The target is a glycosyl hydrolase family protein from Micrococcales, and the sequence used may be a single domain of it. Enzymes of this broad class typically cut the bonds that link sugars.

Target sequence: MAPHRGWTPREGVVEATVSACPDPGFLTAVWLVGVEDASPDDSGEITVAELFGDRVGPAASTVRCGVKAVNDPRLVTDLADVDLPVDATRPHRYAAAWGEEGVGLYVDGRLVHAVGQTLRYPLQLLVDLFELPGLDGDAGPRDPAAYPRTARVHEVRAWRSPPRPSLPG

The binder is a nanobody, a single antibody domain that usually grips its target through three loops, CDR1 to CDR3.

Starting design: QVQLVESGGGLVRPGGSLRLSCAASGSTFSFSLMGWYRQAPGKQRELVARINVFGKTEYADSVKGRFTISRDNAKNAVYLQMNSLKPEDTAVYYCNADAELYPDEQYWGQGTQVTVSS

Every structure and every outcome described here is computed, and none has been checked at the bench. Residues are numbered sequentially along each chain as shown. In the starting model the nanobody lies across a patch of target strands and loops. From CDR2, Phe54 packs among the target's Glu101, Gly102, Val103, Ala114, Val115 and Gly116, while Lys56 pairs with the acidic Glu101 and Glu58 with the basic Arg164. From CDR3, Leu101 rests on the target's Val13, Tyr106 and Gly109, Tyr102 hydrogen-bonds to Glu15 and Arg93, and Glu100 hydrogen-bonds to Tyr106. CDR1 adds Phe29 against Arg110 and a backbone hydrogen bond from Ser30 to Leu111. Each round below tries one or more edits on the best design so far.

The first round combines p.Ser32Val+p.Phe54Leu+p.Tyr102Phe. The change is predicted to hurt binding badly, so the starting design stays the best design so far. In that design Ser32 only grazes the target's Tyr106 and Leu111, Phe54 fills its pocket, and Tyr102 bonds to Glu15 and Arg93 while packing on Arg93 and Gly109. With the edits, the model finds no dependable placement for any of the three new side chains. One likely contributor is that phenylalanine has no hydroxyl with which to keep the hydrogen bonds of Tyr102, though the three edits cannot be told apart.

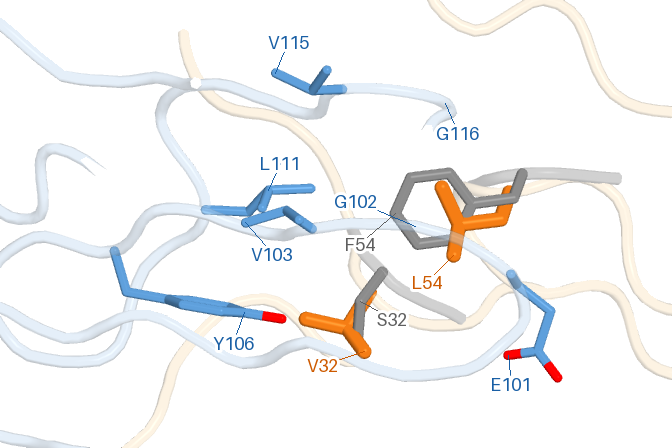
p.Ser32Val and p.Phe54Leu near the target's Glu101, Tyr106, Leu111 and Val115, laid onto the earlier pose, with the old side chains gray, the new ones orange and the target's residues blue. Throughout, dashed lines are the polar contacts of just the one model drawn; only those that persist from model to model count as bonds in the text.

The second round makes one edit in CDR3, p.Tyr107Lys. In terms of binding the target, it presumably makes the binder inferior to the best design so far, which is kept. Tyr107 makes only a light contact with the target's Arg110, and the lysine has no reliable position in the model. Lysine and arginine are both positively charged, so repulsion is a plausible reason.

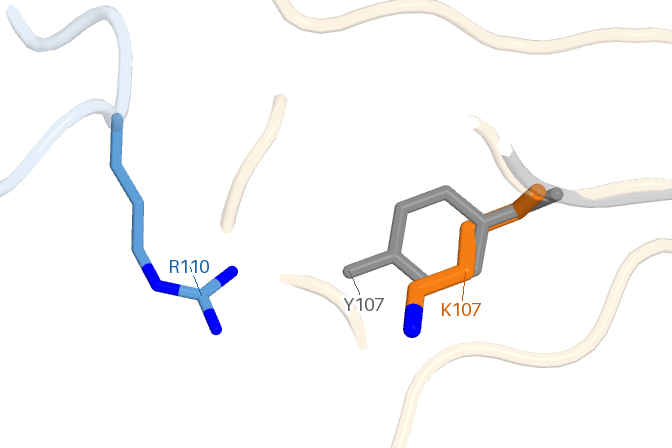
p.Tyr107Lys beside the target's Arg110.

The third round joins p.Arg50Phe+p.Glu100Trp+p.Tyr102Leu. This variant shows much reduced predicted binding, and the starting design is kept again. Arg50 sits uneasily close to the target's Arg164, a like charge, but its side chain hydrogen-bonds to the backbone of Pro165. Glu100 bonds to Tyr106, and Tyr102 to Glu15 and Arg93. None of the replacements settles into a trustworthy position. All three swap a hydrogen-bonding side chain for a mostly greasy one, which probably costs polar contacts, but the share of each edit is unknown.

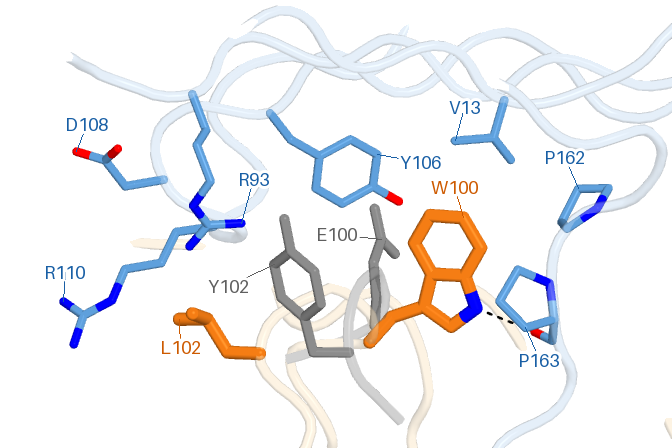
p.Glu100Trp and p.Tyr102Leu near the target's Val13, Arg93, Tyr106 and Arg110.

The fourth round combines p.Asn52Ser+p.Glu100Ser+p.Pro103Gly. The model says this trio strengthens the interface with the target, and it becomes the best design so far. Ser52 keeps the hydrogen bond that Asn52 made to the target's Glu101. Ser100 gives up the bond to Tyr106 and merely brushes Tyr106 and Gly109, and Gly103 loses the slight contacts of Pro103. The nanobody also shifts. Phe31 of CDR1 now packs on Leu111, Val112 and His113, while Phe29 leaves Arg110, Val53 leaves Ala114 and Phe54 leaves Val103. The new Phe31 packing may explain the gain, but no single edit can claim it.

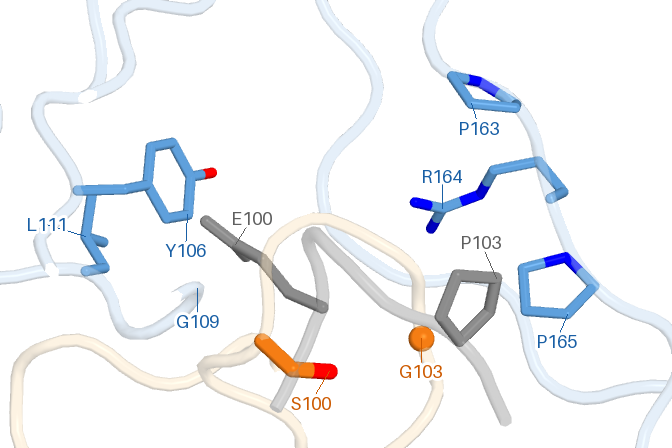
p.Glu100Ser and p.Pro103Gly near the target's Tyr106, Gly109, Pro163 and Arg164.

The fifth round tests p.Glu105Trp, in CDR3. What it does, basically, is reduce predicted binding, so the design from the fourth round stands. In the shifted pose, Glu105 forms a salt bridge with the target's Arg110. Trp105 still packs on that arginine but carries no charge to pair with it, which is the likely reason for the loss. The pose moves again, and Arg50 returns to the neighborhood of the like-charged Arg164.

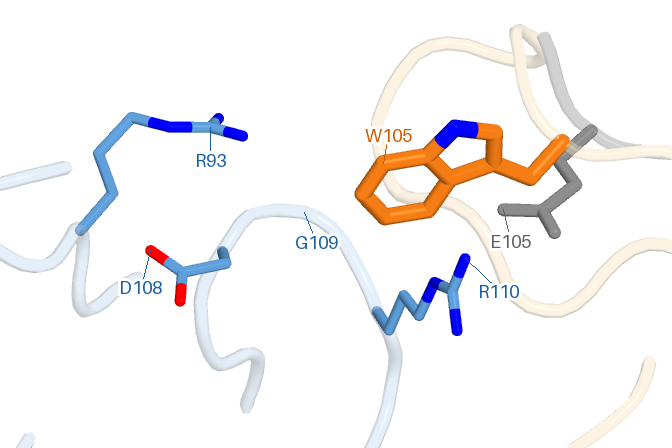
p.Glu105Trp near the target's Arg93, Asp108, Gly109 and Arg110.

The sixth round pairs p.Leu101Phe+p.Tyr102Trp. The change is predicted to hurt binding severely, and the best design so far is unchanged. There, Leu101 packs on the target's Val13, Tyr106 and Gly109 and shares a backbone hydrogen bond with Gly109. Tyr102 bonds to Glu15 and packs on Glu15, Trp159 and Pro163. Both replacements are bulkier, and the model places neither with any certainty. Crowding is a reasonable guess, and the two edits are not separated.

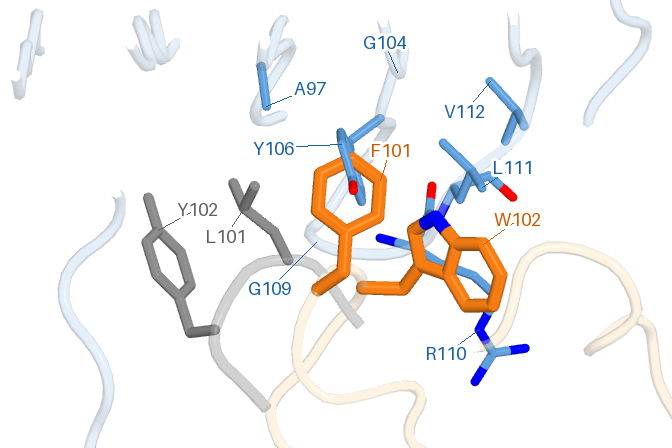
p.Leu101Phe and p.Tyr102Trp near the target's Ala97, Tyr106, Gly109 and Leu111, laid onto the earlier pose.

The seventh round edits one CDR3 residue, p.Ser100Arg. It presumably makes the binder far inferior to the best design so far, which is retained. Ser100 is small and only skims the target's Tyr106 and Gly109. The arginine finds no stable place in the model. It is long and positively charged where the target already offers Arg110 and Arg164 nearby, so size, charge or both may be at fault.

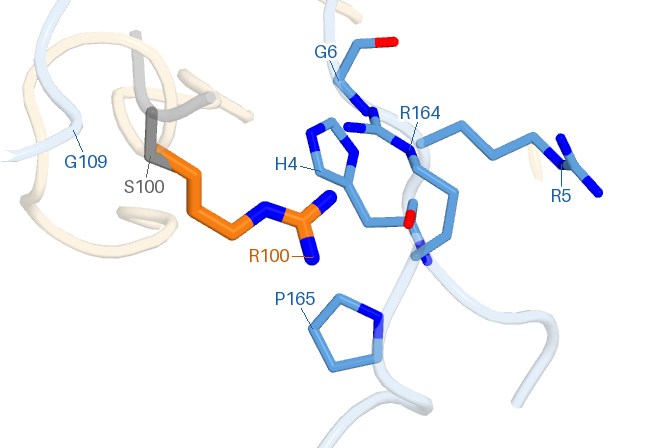
p.Ser100Arg near the target's Arg5, Gly109, Arg164 and Pro165, laid onto the earlier pose.

The eighth round tries p.Tyr102Asn on its own. The variant shows much reduced predicted binding and is not carried forward. Tyr102 supplies a hydrogen bond to the target's Glu15 and packing on Glu15, Trp159 and Pro163; Asn102 keeps only faint contact with Trp159 and Pro163. New contacts appear elsewhere, from Tyr37 to Leu167, Gln106 to the backbone of Ser166 and Trp108 to Pro168, yet they do not make up for it. The loss of the aromatic ring and its hydrogen bond is the probable cause.

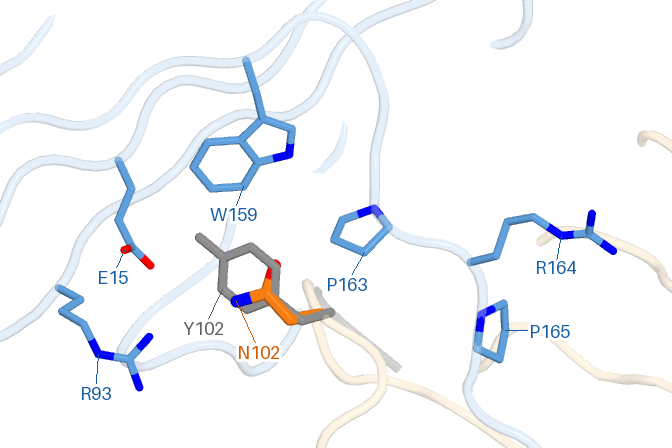
p.Tyr102Asn near the target's Glu15, Arg93, Trp159 and Pro163.

The ninth round changes CDR1 with p.Phe31Leu. The model says this edit strengthens the interface with the target, and it joins the best design so far. Phe31 packs on the target's Leu111, Val112, His113 and Ala114; Leu31 keeps the first three and drops Ala114, with a shift in pose. The contact list gets shorter, so it does not explain the gain. Perhaps the smaller greasy side chain simply fits this strand better.

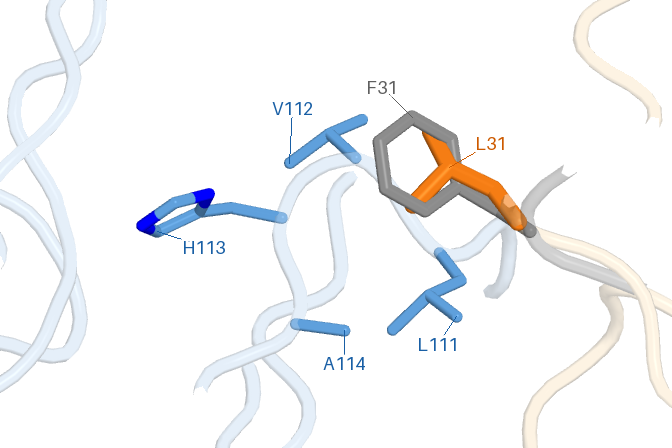
p.Phe31Leu against the target's Leu111, Val112, His113 and Ala114.

The tenth round makes p.Thr28Ser, also in CDR1. What it does, basically, is leave predicted binding about as it was, and the best design so far keeps Thr28. Neither side chain has a lasting contact with the target, which fits the lack of effect.

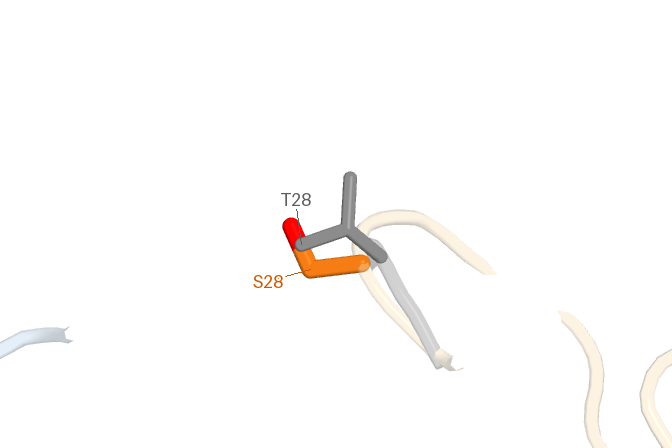
p.Thr28Ser, with no target residue close enough to be drawn.

The eleventh round joins p.Ser100Asn+p.Glu105Asp. The change is predicted to hurt binding badly, and neither edit is kept. Asp105 holds the salt bridge to the target's Arg110, and Asn100 grazes Gly109 and Arg110. Around them, Leu31 loses Val112 and His113, and Ala99 loses its backbone hydrogen bond with Leu111. Asp98 gains packing on Pro165, Leu101 on Trp159 and Tyr102 on Gly109. The lost hold on the strand probably matters more, but this round cannot say which edit causes it.

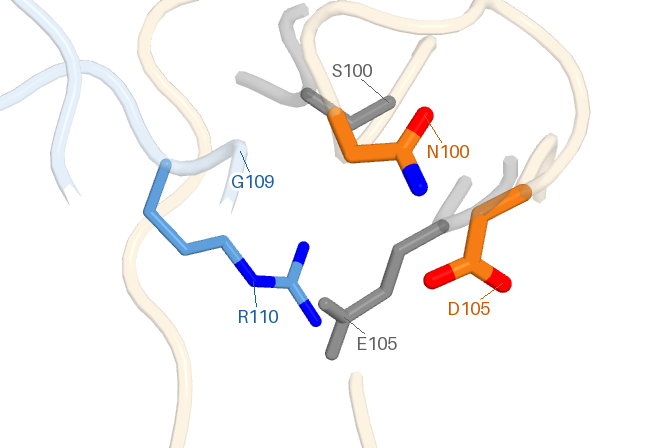
p.Ser100Asn and p.Glu105Asp near the target's Gly109 and Arg110.

The twelfth round returns to the same loop with p.Ser100Ile alone. In terms of binding the target, it presumably makes the binder far inferior to the best design so far, which still carries Ser100. The serine touches Tyr106 and Gly109 only lightly, and the isoleucine has no settled position. A bulkier, greasy side chain seems a poor fit here.

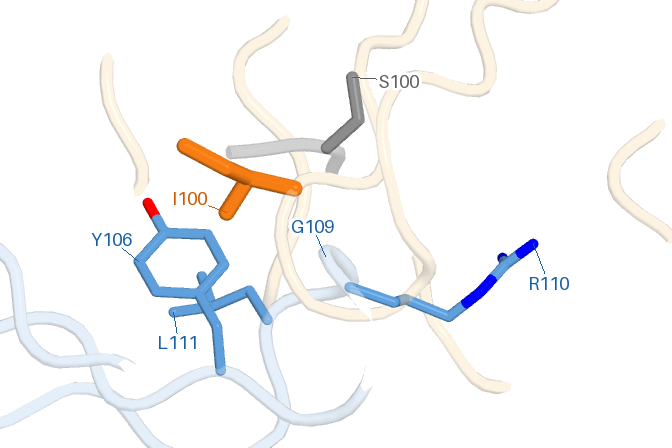
p.Ser100Ile near the target's Tyr106, Gly109, Arg110 and Leu111, laid onto the earlier pose.

The thirteenth round combines p.Leu31Val+p.Phe54Gln. This variant shows much reduced predicted binding, and the best design so far is unchanged. Leu31 packs on the target's Leu111, Val112 and His113, and Phe54 on Glu101, Gly102, Val103, Ala114, Val115 and Gly116. Neither replacement is placed dependably. Putting a polar glutamine where an aromatic ring was packed is a likely problem, though the shorter valine may add to it.

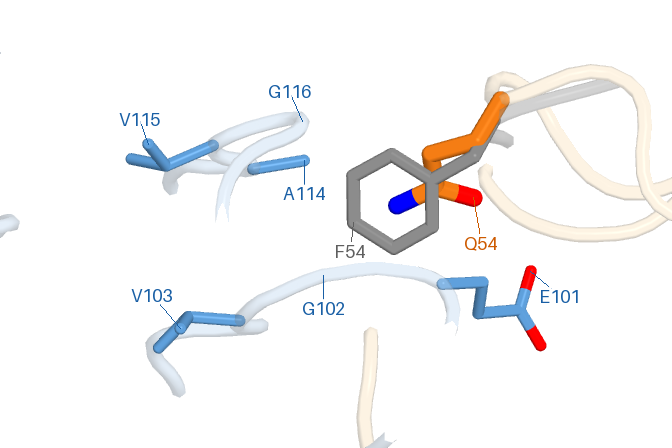
p.Phe54Gln near the target's Glu101, Val103, Ala114 and Val115, laid onto the earlier pose.

The fourteenth round pairs p.Ser32Tyr+p.Glu105Asp. The model says the pair strengthens the interface with the target, and both edits enter the best design so far. Ser32 had no steady contact; Tyr32 hydrogen-bonds to the target's Arg110. Asp105 keeps the salt bridge that Glu105 made to the same arginine, while Val53 lets go of Leu111. The added hydrogen bond is a plausible source of the gain, but the edits arrive together.

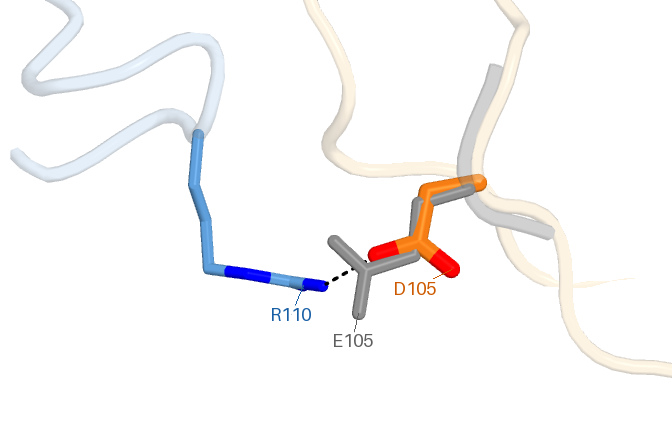
p.Glu105Asp beside the target's Arg110.

The fifteenth round combines p.Phe54Leu+p.Ser100Thr+p.Tyr107Trp. What this trio does, basically, is reduce predicted binding by a wide margin, so none of it is kept. Leu54 retains the target's Glu101, Ala114, Val115 and Gly116 but loses Gly102. Thr100 packs on Arg110, and Trp107 loses the hydrogen bond that Tyr107 now makes to Arg110. Val53 regains Leu111, while Leu31 loses His113. The missing hydrogen bond may weigh heavily, but the edits are not separated.

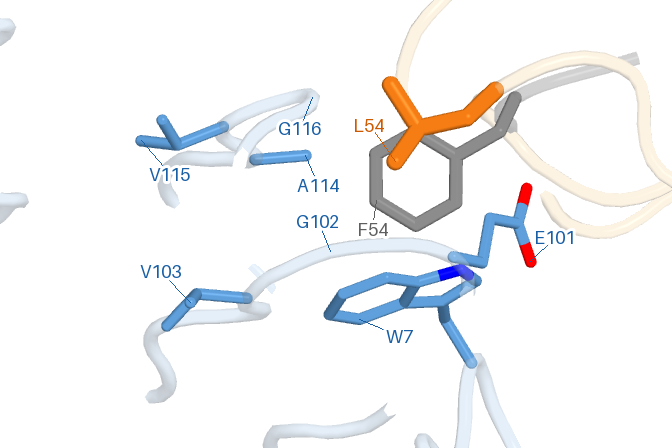
p.Phe54Leu near the target's Glu101, Gly102, Ala114 and Val115.

The sixteenth round joins p.Asp98Leu+p.Tyr102Gln+p.Tyr107Ile. The change is predicted to hurt binding badly, and the best design so far stays. Asp98 forms a salt bridge with the target's Arg164, whereas Leu98 packs on Pro165 instead. Gln102 loses the bond to Glu15 and only skims Trp159 and Pro163, and Ile107 loses the bond to Arg110. Three polar links vanish at once, which probably explains the drop without ranking the edits.

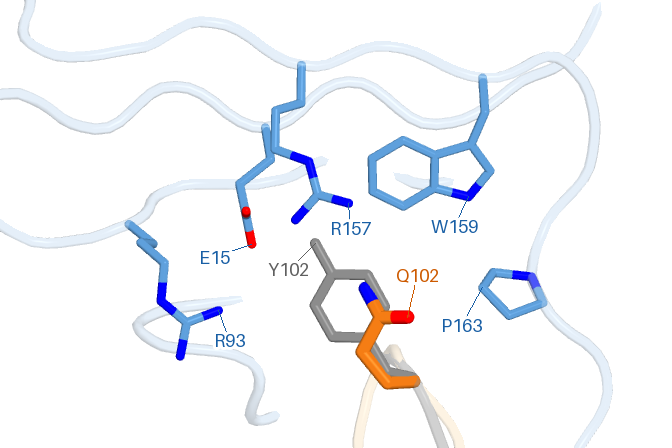
p.Tyr102Gln near the target's Glu15, Arg93, Trp159 and Pro163.

The best design overall is the one from the fourteenth round, predicted to bind far better than the start. It carries p.Phe31Leu, p.Ser32Tyr, p.Asn52Ser, p.Glu100Ser, p.Pro103Gly and p.Glu105Asp.

Final design: QVQLVESGGGLVRPGGSLRLSCAASGSTFSLYLMGWYRQAPGKQRELVARISVFGKTEYADSVKGRFTISRDNAKNAVYLQMNSLKPEDTAVYYCNADASLYGDDQYWGQGTQVTVSS

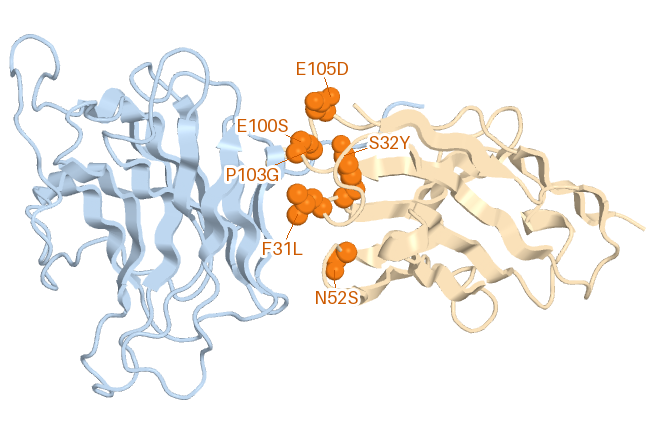
The whole final complex, target pale blue and binder pale orange, with the side chains that differ from the start as orange spheres.

The predictions favor a binder that surrounds the target's Arg110 with suitable partners. An acid at position 105 pairs with it, and tryptophan there, tested alone, does worse. Tyrosines at 32 and 107 add hydrogen bonds; lysine at 107 does worse alone, while tryptophan and isoleucine fail only in combinations. Tyr102 looks central, since it bonds to Glu15 and packs on Trp159. Asparagine alone is costly there, and every other replacement sits in a losing combination. Position 100 favors a small serine: arginine and isoleucine each fail alone, and asparagine and threonine fail in company. Position 31 favors leucine over phenylalanine against the strand at Leu111 to His113, with valine untested alone. Phe54 appears to need its broad greasy ring, and Asp98 its charge opposite Arg164, but both lessons rest on combined edits. What to avoid, then, is extra positive charge near Arg110, bulk at position 100, and the loss of the tyrosine at 102.